Fifteen Small Changes at the Edge of a Bacterial Protein

A phenylalanine sits on the surface of a helix in this target, its ring available to whatever comes alongside. Around it lie isoleucines, a methionine, a proline and a tyrosine, and, on the same patch, glutamates and lysines. A binder here has to satisfy greasy and charged neighbours together. The target is an HD-GYP domain-containing protein from Bacillaceae, a member of a family known for breaking down the bacterial signal molecule cyclic di-GMP.

The target's sequence: MNYTNDKTIQPTTTPISFKPLEELWNHDLYTFQHSLRVAELLHKFAKYLSYSDTTIHLLYELGAKHDVGKIIIPTSILNKTDALQHFEKQKIFMHTIFGREILKHYHTDEVFLDSVLYHHENEDGSGYPHGISGSNIPMYAKMLRVVDSYDAMTNNRSYQNAFPPEVALEELRSLSGKWYDPEVVDNFIKMMKLLEESKEESKTILRY

The binder is a minibinder of 71 residues, built from helices. Its starting sequence: SFAKVIFSGGFSANDILEMLKNVVIVFKLRGLDGSDEFKEYLEEAKKEIEKNRDKLSGEDYKEMMDFVESN

Backbone model:
């Protein structure tokens, strides 16, 4: 079982050796933990959408590896909080470019590599690094965009307290068609509500 | 290339050196520190350091060149 707080990387589906993830853990523990949570959630999302086992595994790998380019970025920039200036935020954008360059030696699938490069692109073209929009964004990048945002909103950071899941889902909905592909965000919200209902039913059953 | 992106970002000299080092670490982690791609990275890093020499102190220039040449 893959544990989000465990420093040992144990993928749930495939034991793939990827030494840069160990370095990411040493470089920025928050990003490492975030990536593992995103991998788990993206894996669940792919299963919910009835993708093949091959694609479900690929999406798990995408989640786990999407931020690996942050190893190149100085920790002083990554760990800045409320003081980040606009131009300093642009320096962080480079992680998508570095990530693609790092991963091209592990993955030959161009859709995978493009999904790493474009995972911060927005449906309306307001994202980075290239400002592409709509159908030019790979579907896996669109899925990752939603899951990545949800994890970022629902987990504590040095500069931000976590939102309740219901608040995070409403925020995702409010940016449908802007940051997120409307169908992707709608399906994600449906999945998350079903997962919450299952937890409530399990608690009720245990009482009776 | 890593080197061109690093020097295009408006980073301080100290941050640039850290990023150049981090790229080398990642090449080594991937087992690519003997590859043609690694050699190309080092040559491009030297070119970018020279291209930006007028923006670097003599100490920063020497430190960056010493690092790249030691690899």
């Amino acid at each position: 079982m893959n544990y989000t707080n465990d420093k040992t990387i144990q993928p749930t589906t495939t034991p793939i050796s990827f030494k840069p993830l160990e370095e990411l853990w040493n470089h920025d523990l928050y990003t490492f933990q975030h990536s593992l949570r995103v991998a788990e959630l993206l894996h669940k999302f792919a299963k919910y959408l009835s993708y093949s086992d091959t694609t479900i595994h690929l999406l798990y790998e995408l989640g786990a590896k999407h931020d690996v380019g942050k190893i190149i970025i100085p920790t002083s920039i990554l760990n800045k909080t409320d003081a980040l200036q606009h131009f300093e935020k642009q320096k962080i954008f480079m992680h998508t470019i570095f990530g693609r360059e790092i991963l091209k030696h592990y993955h030959t699938d161009e859709v995978f590599l493009d999904s790493v490069l474009y995972h911060h692109e927005n449906e309306d073209g307001s994202g980075y690094p290239h400002g592409i929009s709509g159908s030019n964004i790979p579907m896996y990048a669109k899925m990752l965009r939603v899951v990545d945002s949800y994890d970022a909103m629902t987990n504590n950071r040095s500069y931000q307290n976590a939102f309740p899941p219901e608040v995070a889902l409403e925020e995702l909905r409010s940016l449908s068609g802007k940051w997120y592909d409307p169908e992707v965000v709608d399906n994600f919200i449906k999945m998350m509500k079903l997962l919450e209902e299952s937890k409530e039913e399990s608690k009720t059953i245990l009482r009776y | 290339s890593f080197a061109k992106v690093i020097f295009s970002g408006g980073f301080s000299a100290n941050d640039i050196l850290e990023m150049l080092k981090n790229v080398v670490i990642v090449f080594k982690l991937r087992g690519l520190d003997g590859s043609d791609e690694f050699k190309e990275y080092l040559e491009e890093a030297k070119k970018e350091i020279e291209k930006n020499r007028d923006k670097l102190s003599g100490e920063d220039y020497k430190e960056m060149m010493d690092f790249v040449e030691s690899n």

The phenylalanine is F98 of the target. In the starting model, binder residues F2, V5 and I6, on helix 1, and M19, on helix 2, all touch it. Further along helix 2, N22 hydrogen-bonds to the target's backbone at I71 and I72, V23 and V26 cover the same isoleucines, and R30 reaches I102, H105 and Y106. In the loop between the first two helices, F11 meets target residues I77, K91 and M94.

Each round makes one mutation in the current lead, and the mutant replaces the lead only if it is predicted to bind better. Nothing here has been measured: the structures and the outcomes are all computed.

The first round looks at F2R, near the start of helix 1. Predicted call: much weaker binding, so the starting design remains the current lead. F2 lies against the target's F98, E101 and I102. With arginine there, the model no longer settles on a reliable placement, so R2 has no contacts that can be read. A likely reason is that a long, charged side chain is a poor substitute for an aromatic ring beside F98 and I102, even with the acidic E101 close by.

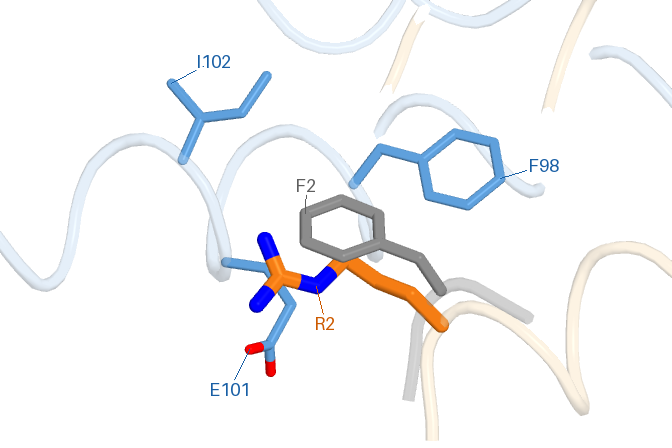
F2R close-up, with the old side chain in gray, the new one in orange and target residues F98, E101 and I102 in blue. Dashes in these pictures mark polar contacts in a single prediction; some don't hold up in repeat predictions, and the text doesn't count them.

The short version for G9L, at the end of helix 1: likely no real change in binding, and the lead stays as it is. Glycine has no side chain and makes only faint contact with the target's K91 and M94. Leucine rests properly against both. At the same time, the binder's F11 loses its own contact with M94. The new contact may simply be offset by the lost one, which would fit a level result.

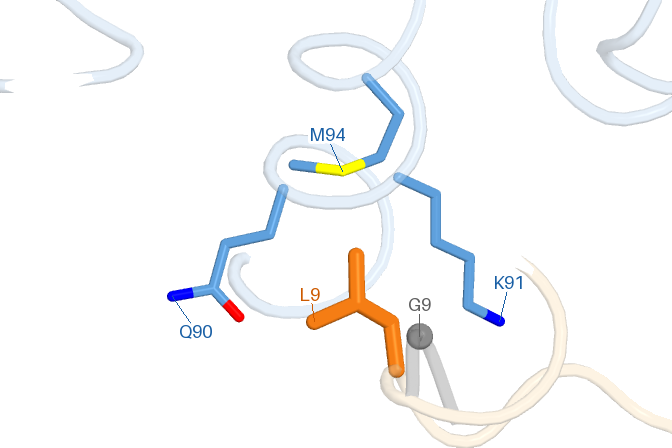
G9L close-up, showing target residues Q90, K91 and M94.

R30M in the binder, on helix 2: likely a better binder than the running best, so it becomes the current lead. R30 hydrogen-bonds to the target's backbone at E101 and lies along I102, H105 and Y106. M30 gives up the hydrogen bond but keeps all three of those neighbours. Methionine is flexible and uncharged, and it plausibly suits the side chains of I102 and Y106 better than arginine does, by enough to outweigh the lost bond.

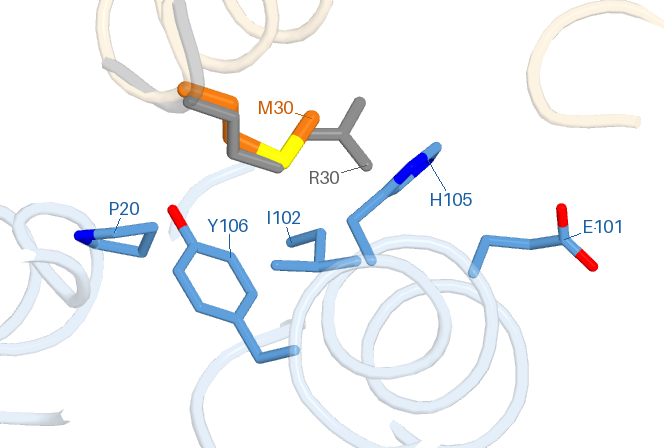
R30M close-up, showing target residues P20, E101, I102, H105 and Y106.

Once the D15T variant is adopted, the binder is expected to hold the target about as before, and the lead is unchanged. D15 is on helix 2, where it touches the target's P74 and I77. Threonine is smaller and uncharged, and it only grazes the same two residues. Since weakening these contacts costs nothing noticeable in the prediction, they probably contribute little.

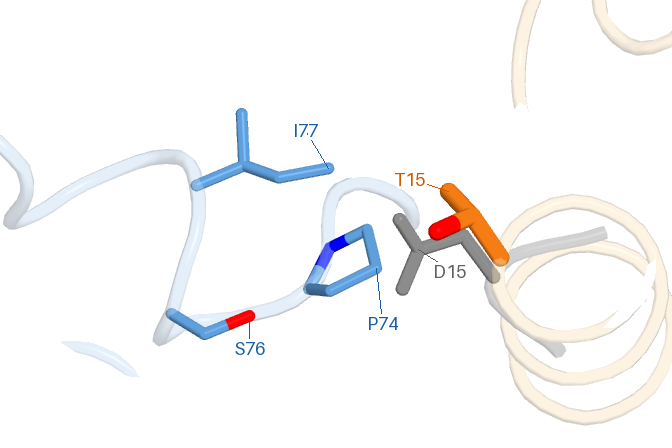
D15T close-up, showing target residues P74, S76 and I77.

With F2K in the sequence, predicted affinity is much lower, and the lead stays. This mutation returns to the first position on helix 1 that was examined. In the lead, F2 covers F98, E101 and I102. K2 keeps only E101, with which it forms a salt bridge, while its positive charge also comes close to the target's K104. The salt bridge evidently doesn't make up for what goes missing. As with arginine, the likely trouble is a charged chain where an aromatic ring had greasy neighbours.

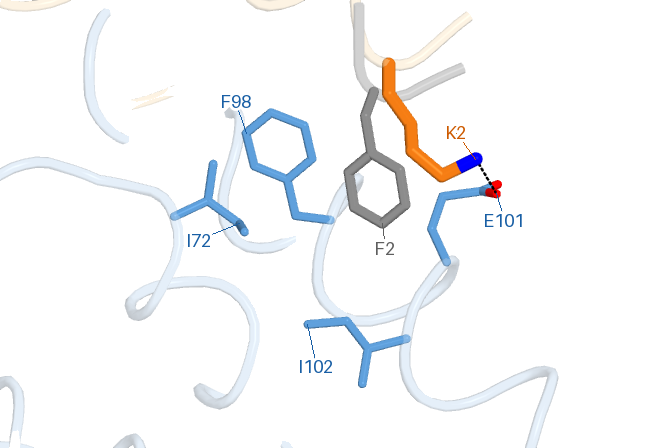
F2K close-up, showing target residues I72, F98, E101 and I102.

The next round looks at M19I, in the middle of helix 2. Predicted call: weaker binding, so the lead is kept. M19 touches the target's I72, P74 and F98. Isoleucine is just as greasy but shorter and branched, and it keeps I72 and P74 while losing F98. Elsewhere, F2 gains contact with I72, D15 loses I77 and V26 loses I72. The lost reach to F98 is a reasonable explanation, though the shifts around it may also matter.

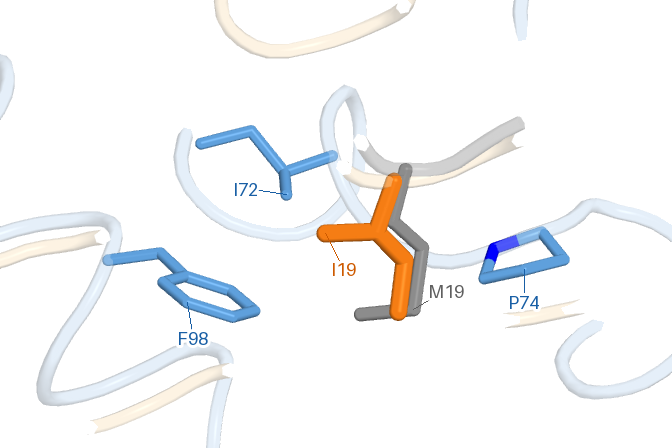
M19I close-up, showing target residues I72, P74 and F98.

The short version for F2L: likely worse binding, though the predicted drop is smaller than with either charged residue at this position. The lead stays. L2 still touches F98 and E101 but no longer I102. Other contacts move too: D15 loses I77, V26 loses I72, and E37 on the binder's helix 3 now rests against H105 and is no longer close to the like-charged E101. Leucine is greasy but has no ring, so losing the aromatic surface may be part of the cost. The model doesn't separate that from the other shifts.

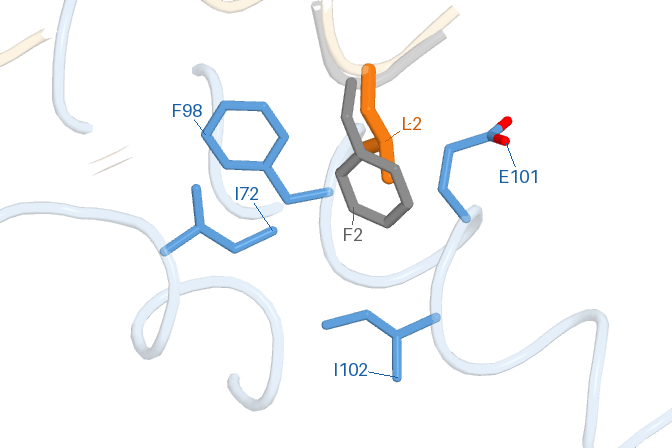
F2L close-up, showing target residues I72, F98, E101 and I102.

N22I in the binder, on helix 2: likely a far poorer binder than the running best, and the lead is unchanged. In the lead, N22 hydrogen-bonds to the target's backbone at I72 and also lies against that residue. Isoleucine has no polar group with which to make that bond. The whole binder takes up a different pose, in which I22 meets E101 and I102 instead. Losing the hydrogen bond is a plausible cause, but with the pose itself changed, a residue-by-residue comparison goes only so far.

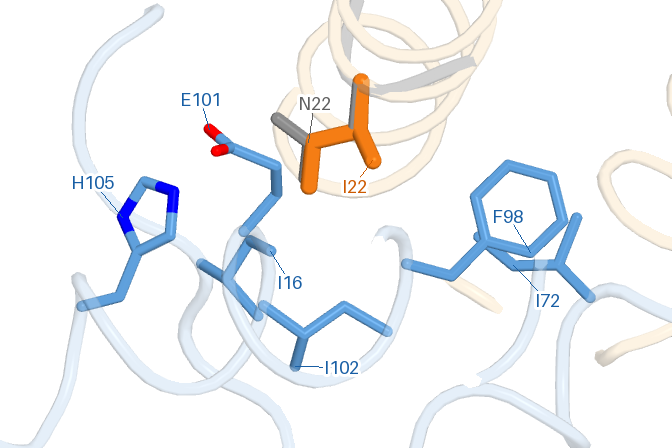
N22I close-up, with the old binder laid onto the new pose and target residues I16, I72, F98, E101, I102 and H105 shown.

Once the I25K variant is adopted, the binder is predicted to hold the target more tightly, and it becomes the current lead, carrying R30M along with it. I25, on helix 2, has no steady contact with the target. Lysine at the same position forms a salt bridge with the target's E23. Opposite charges attract, and here the mutation adds a contact without giving one up, which is the likely source of the gain.

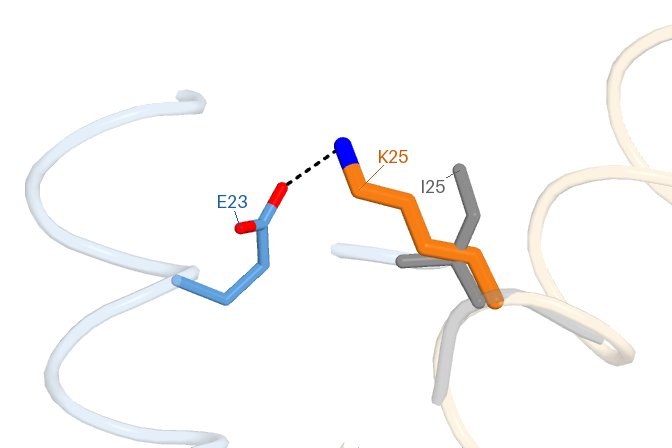
I25K close-up, showing target residue E23.

With N22D in the sequence, predicted affinity is much lower, and the lead stays. Aspartate is close to asparagine in size and shape but carries a negative charge. D22 still touches I72, yet the hydrogen bond to the backbone there is gone, and the neighbouring V26 loses I71 and I72. Both mutations at this position remove that bond, and both are predicted to be costly, so the neutral amide of asparagine seems to be what suits this spot.

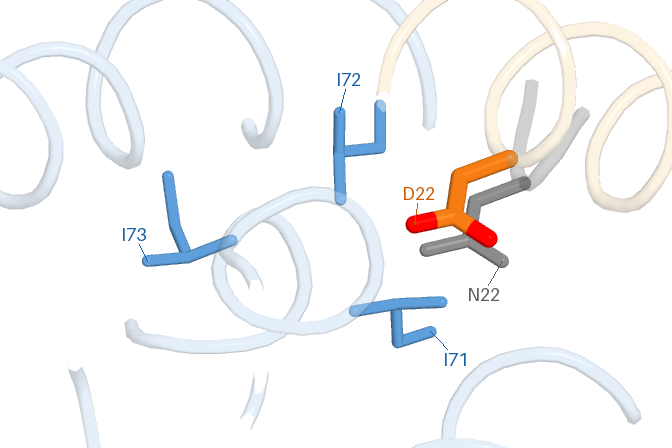
N22D close-up, showing target residues I71, I72 and I73.

This round looks at I6P, within helix 1. Predicted call: weaker binding, and the lead is kept. I6 rests against the target's F98, whereas P6 touches M94 instead. Proline also fits poorly inside a helix, because its ring restricts the backbone and removes a hydrogen bond that the helix normally uses. Strain on helix 1, which carries several of the contacts to F98, is a likely reason, though the lost contact may contribute.

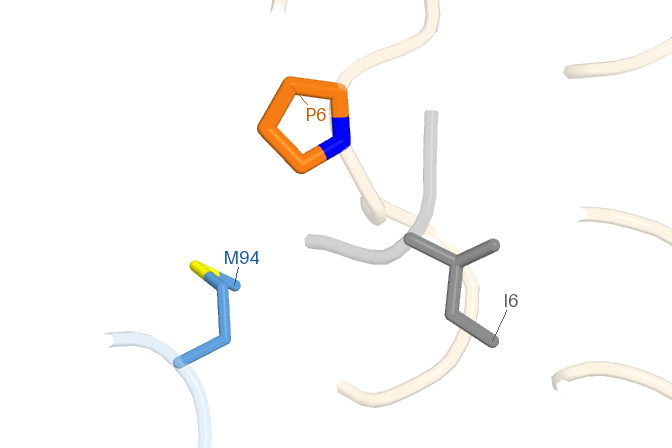
I6P close-up, with the old binder laid onto the new pose and target residue M94 shown.

The short version for G10Y, in the loop after helix 1: likely no real change, so the lead stays. Glycine only brushes the target's K91. Tyrosine puts a large aromatic side chain there, and it lies against Q90 and M94. The added contact brings no predicted benefit, and the contacts alone don't show why.

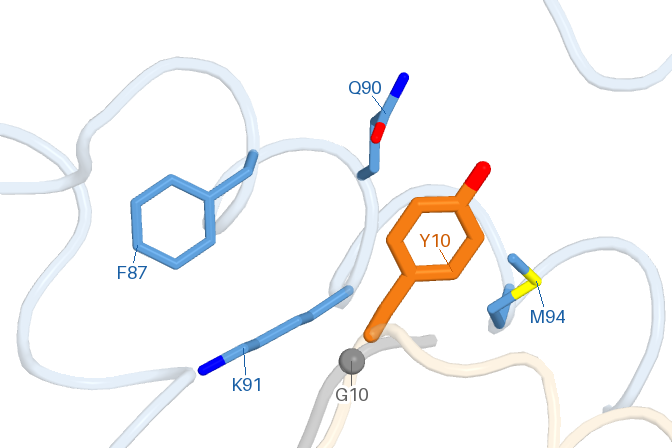
G10Y close-up, showing target residues F87, Q90, K91 and M94.

F2T in the binder: likely on par with the running best, which is kept. In this lead, F2 touches I72, F98, E101 and I102. T2 is much smaller and holds on to F98 alone. That is a surprising result, because leucine keeps more contacts and is still predicted to be worse, although it was judged in an earlier lead without K25. The contacts don't explain the difference. What can be said is that threonine, unlike arginine and lysine, brings no charge.

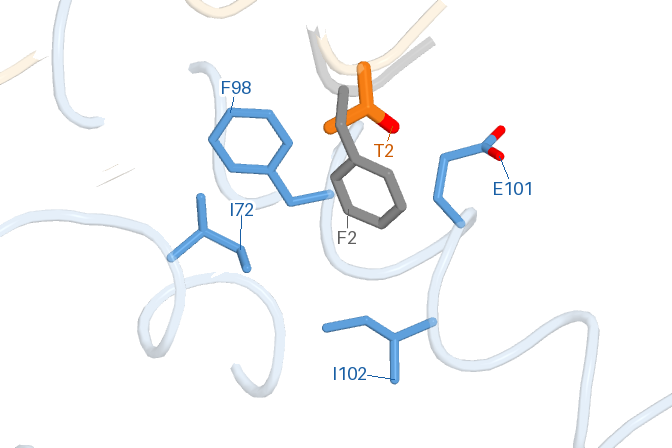
F2T close-up, showing target residues I72, F98, E101 and I102.

Once the D15E variant is adopted, the binder is expected to hold the target about as before, and the lead is unchanged. Glutamate keeps the negative charge on a longer chain. E15 still touches P74 and I77, and it adds a salt bridge with the target's K91. Yet the prediction doesn't move, so this extra charge pair seems to be worth little here. With threonine also level, the position looks tolerant.

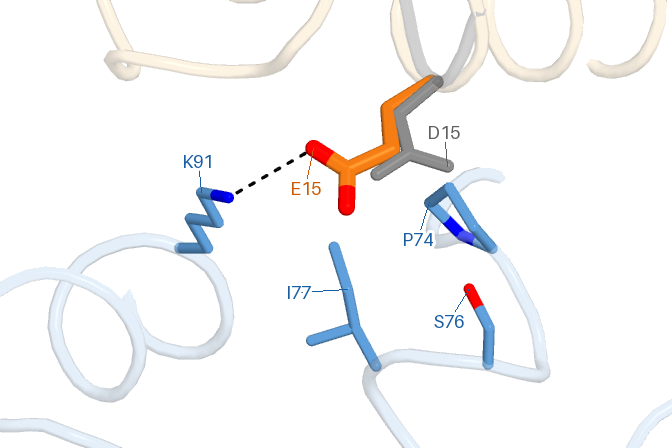
D15E close-up, showing target residues P74, S76, I77 and K91.

With M19Q in the sequence, predicted affinity is lower, and the lead stays. Q19 keeps I72 and P74, loses F98, and gains both contact with and a hydrogen bond to K91. More hydrogen bonds appear nearby: from the backbone of I6 to K91, from E18 to the backbone of T75, and from N22 to the backbone of I71. Meanwhile F11 loses I77, K91 and M94. The likely reading is that the new polar contacts don't repay the greasy ones lost. Isoleucine at this position also loses F98.

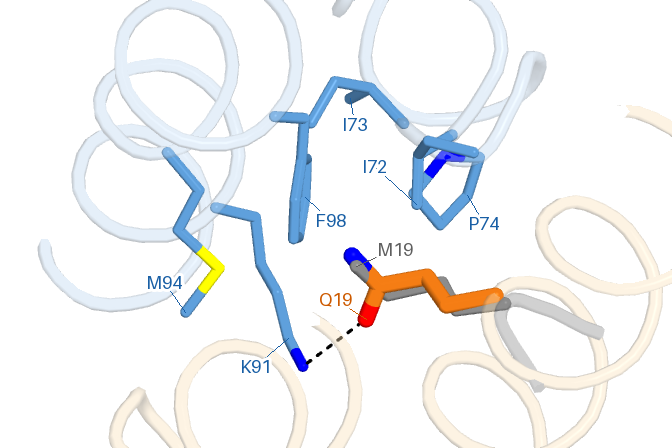
M19Q close-up, showing target residues I72, I73, P74, K91, M94 and F98.

The best design is therefore the starting one with R30M/I25K, and it is predicted to bind far better than the start. Its sequence: SFAKVIFSGGFSANDILEMLKNVVKVFKLMGLDGSDEFKEYLEEAKKEIEKNRDKLSGEDYKEMMDFVESN

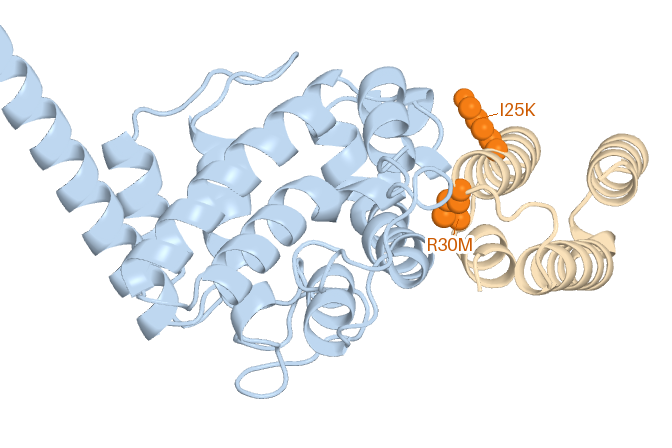
The whole final complex, with the target in pale blue, the binder in pale orange and the side chains that differ from the start as orange spheres.

In this final model, K25 keeps its salt bridge with E23, and M30 lies against H105 and Y106. F2, V5, I6 and M19 still gather around F98.

What does this target want from a binder? The predictions favor a greasy surface around F98. At position 19 they favor methionine, whose length and flexibility let it reach F98 as well as I72 and P74; a shorter or more polar side chain does worse. At position 6, isoleucine is preferred to proline, which is best kept out of the helix. Position 2 should not carry a positive charge. Phenylalanine is a sound choice there, but threonine's level result means that the ring can't be called essential.

Position 22 calls for asparagine, whose side chain bonds to the backbone at I72; neither a greasy nor a negatively charged replacement is predicted to do its work. At position 30, facing I102, H105 and Y106, a flexible, uncharged methionine is favored over arginine. At position 25, a lysine that can pair with E23 is favored over a side chain with nothing to touch.

Positions 9, 10 and 15 look forgiving, and extra contacts there bring no predicted gain. That is the broader lesson: a new contact, even a salt bridge, is expected to help only when it doesn't cost a better one, and sometimes not even then.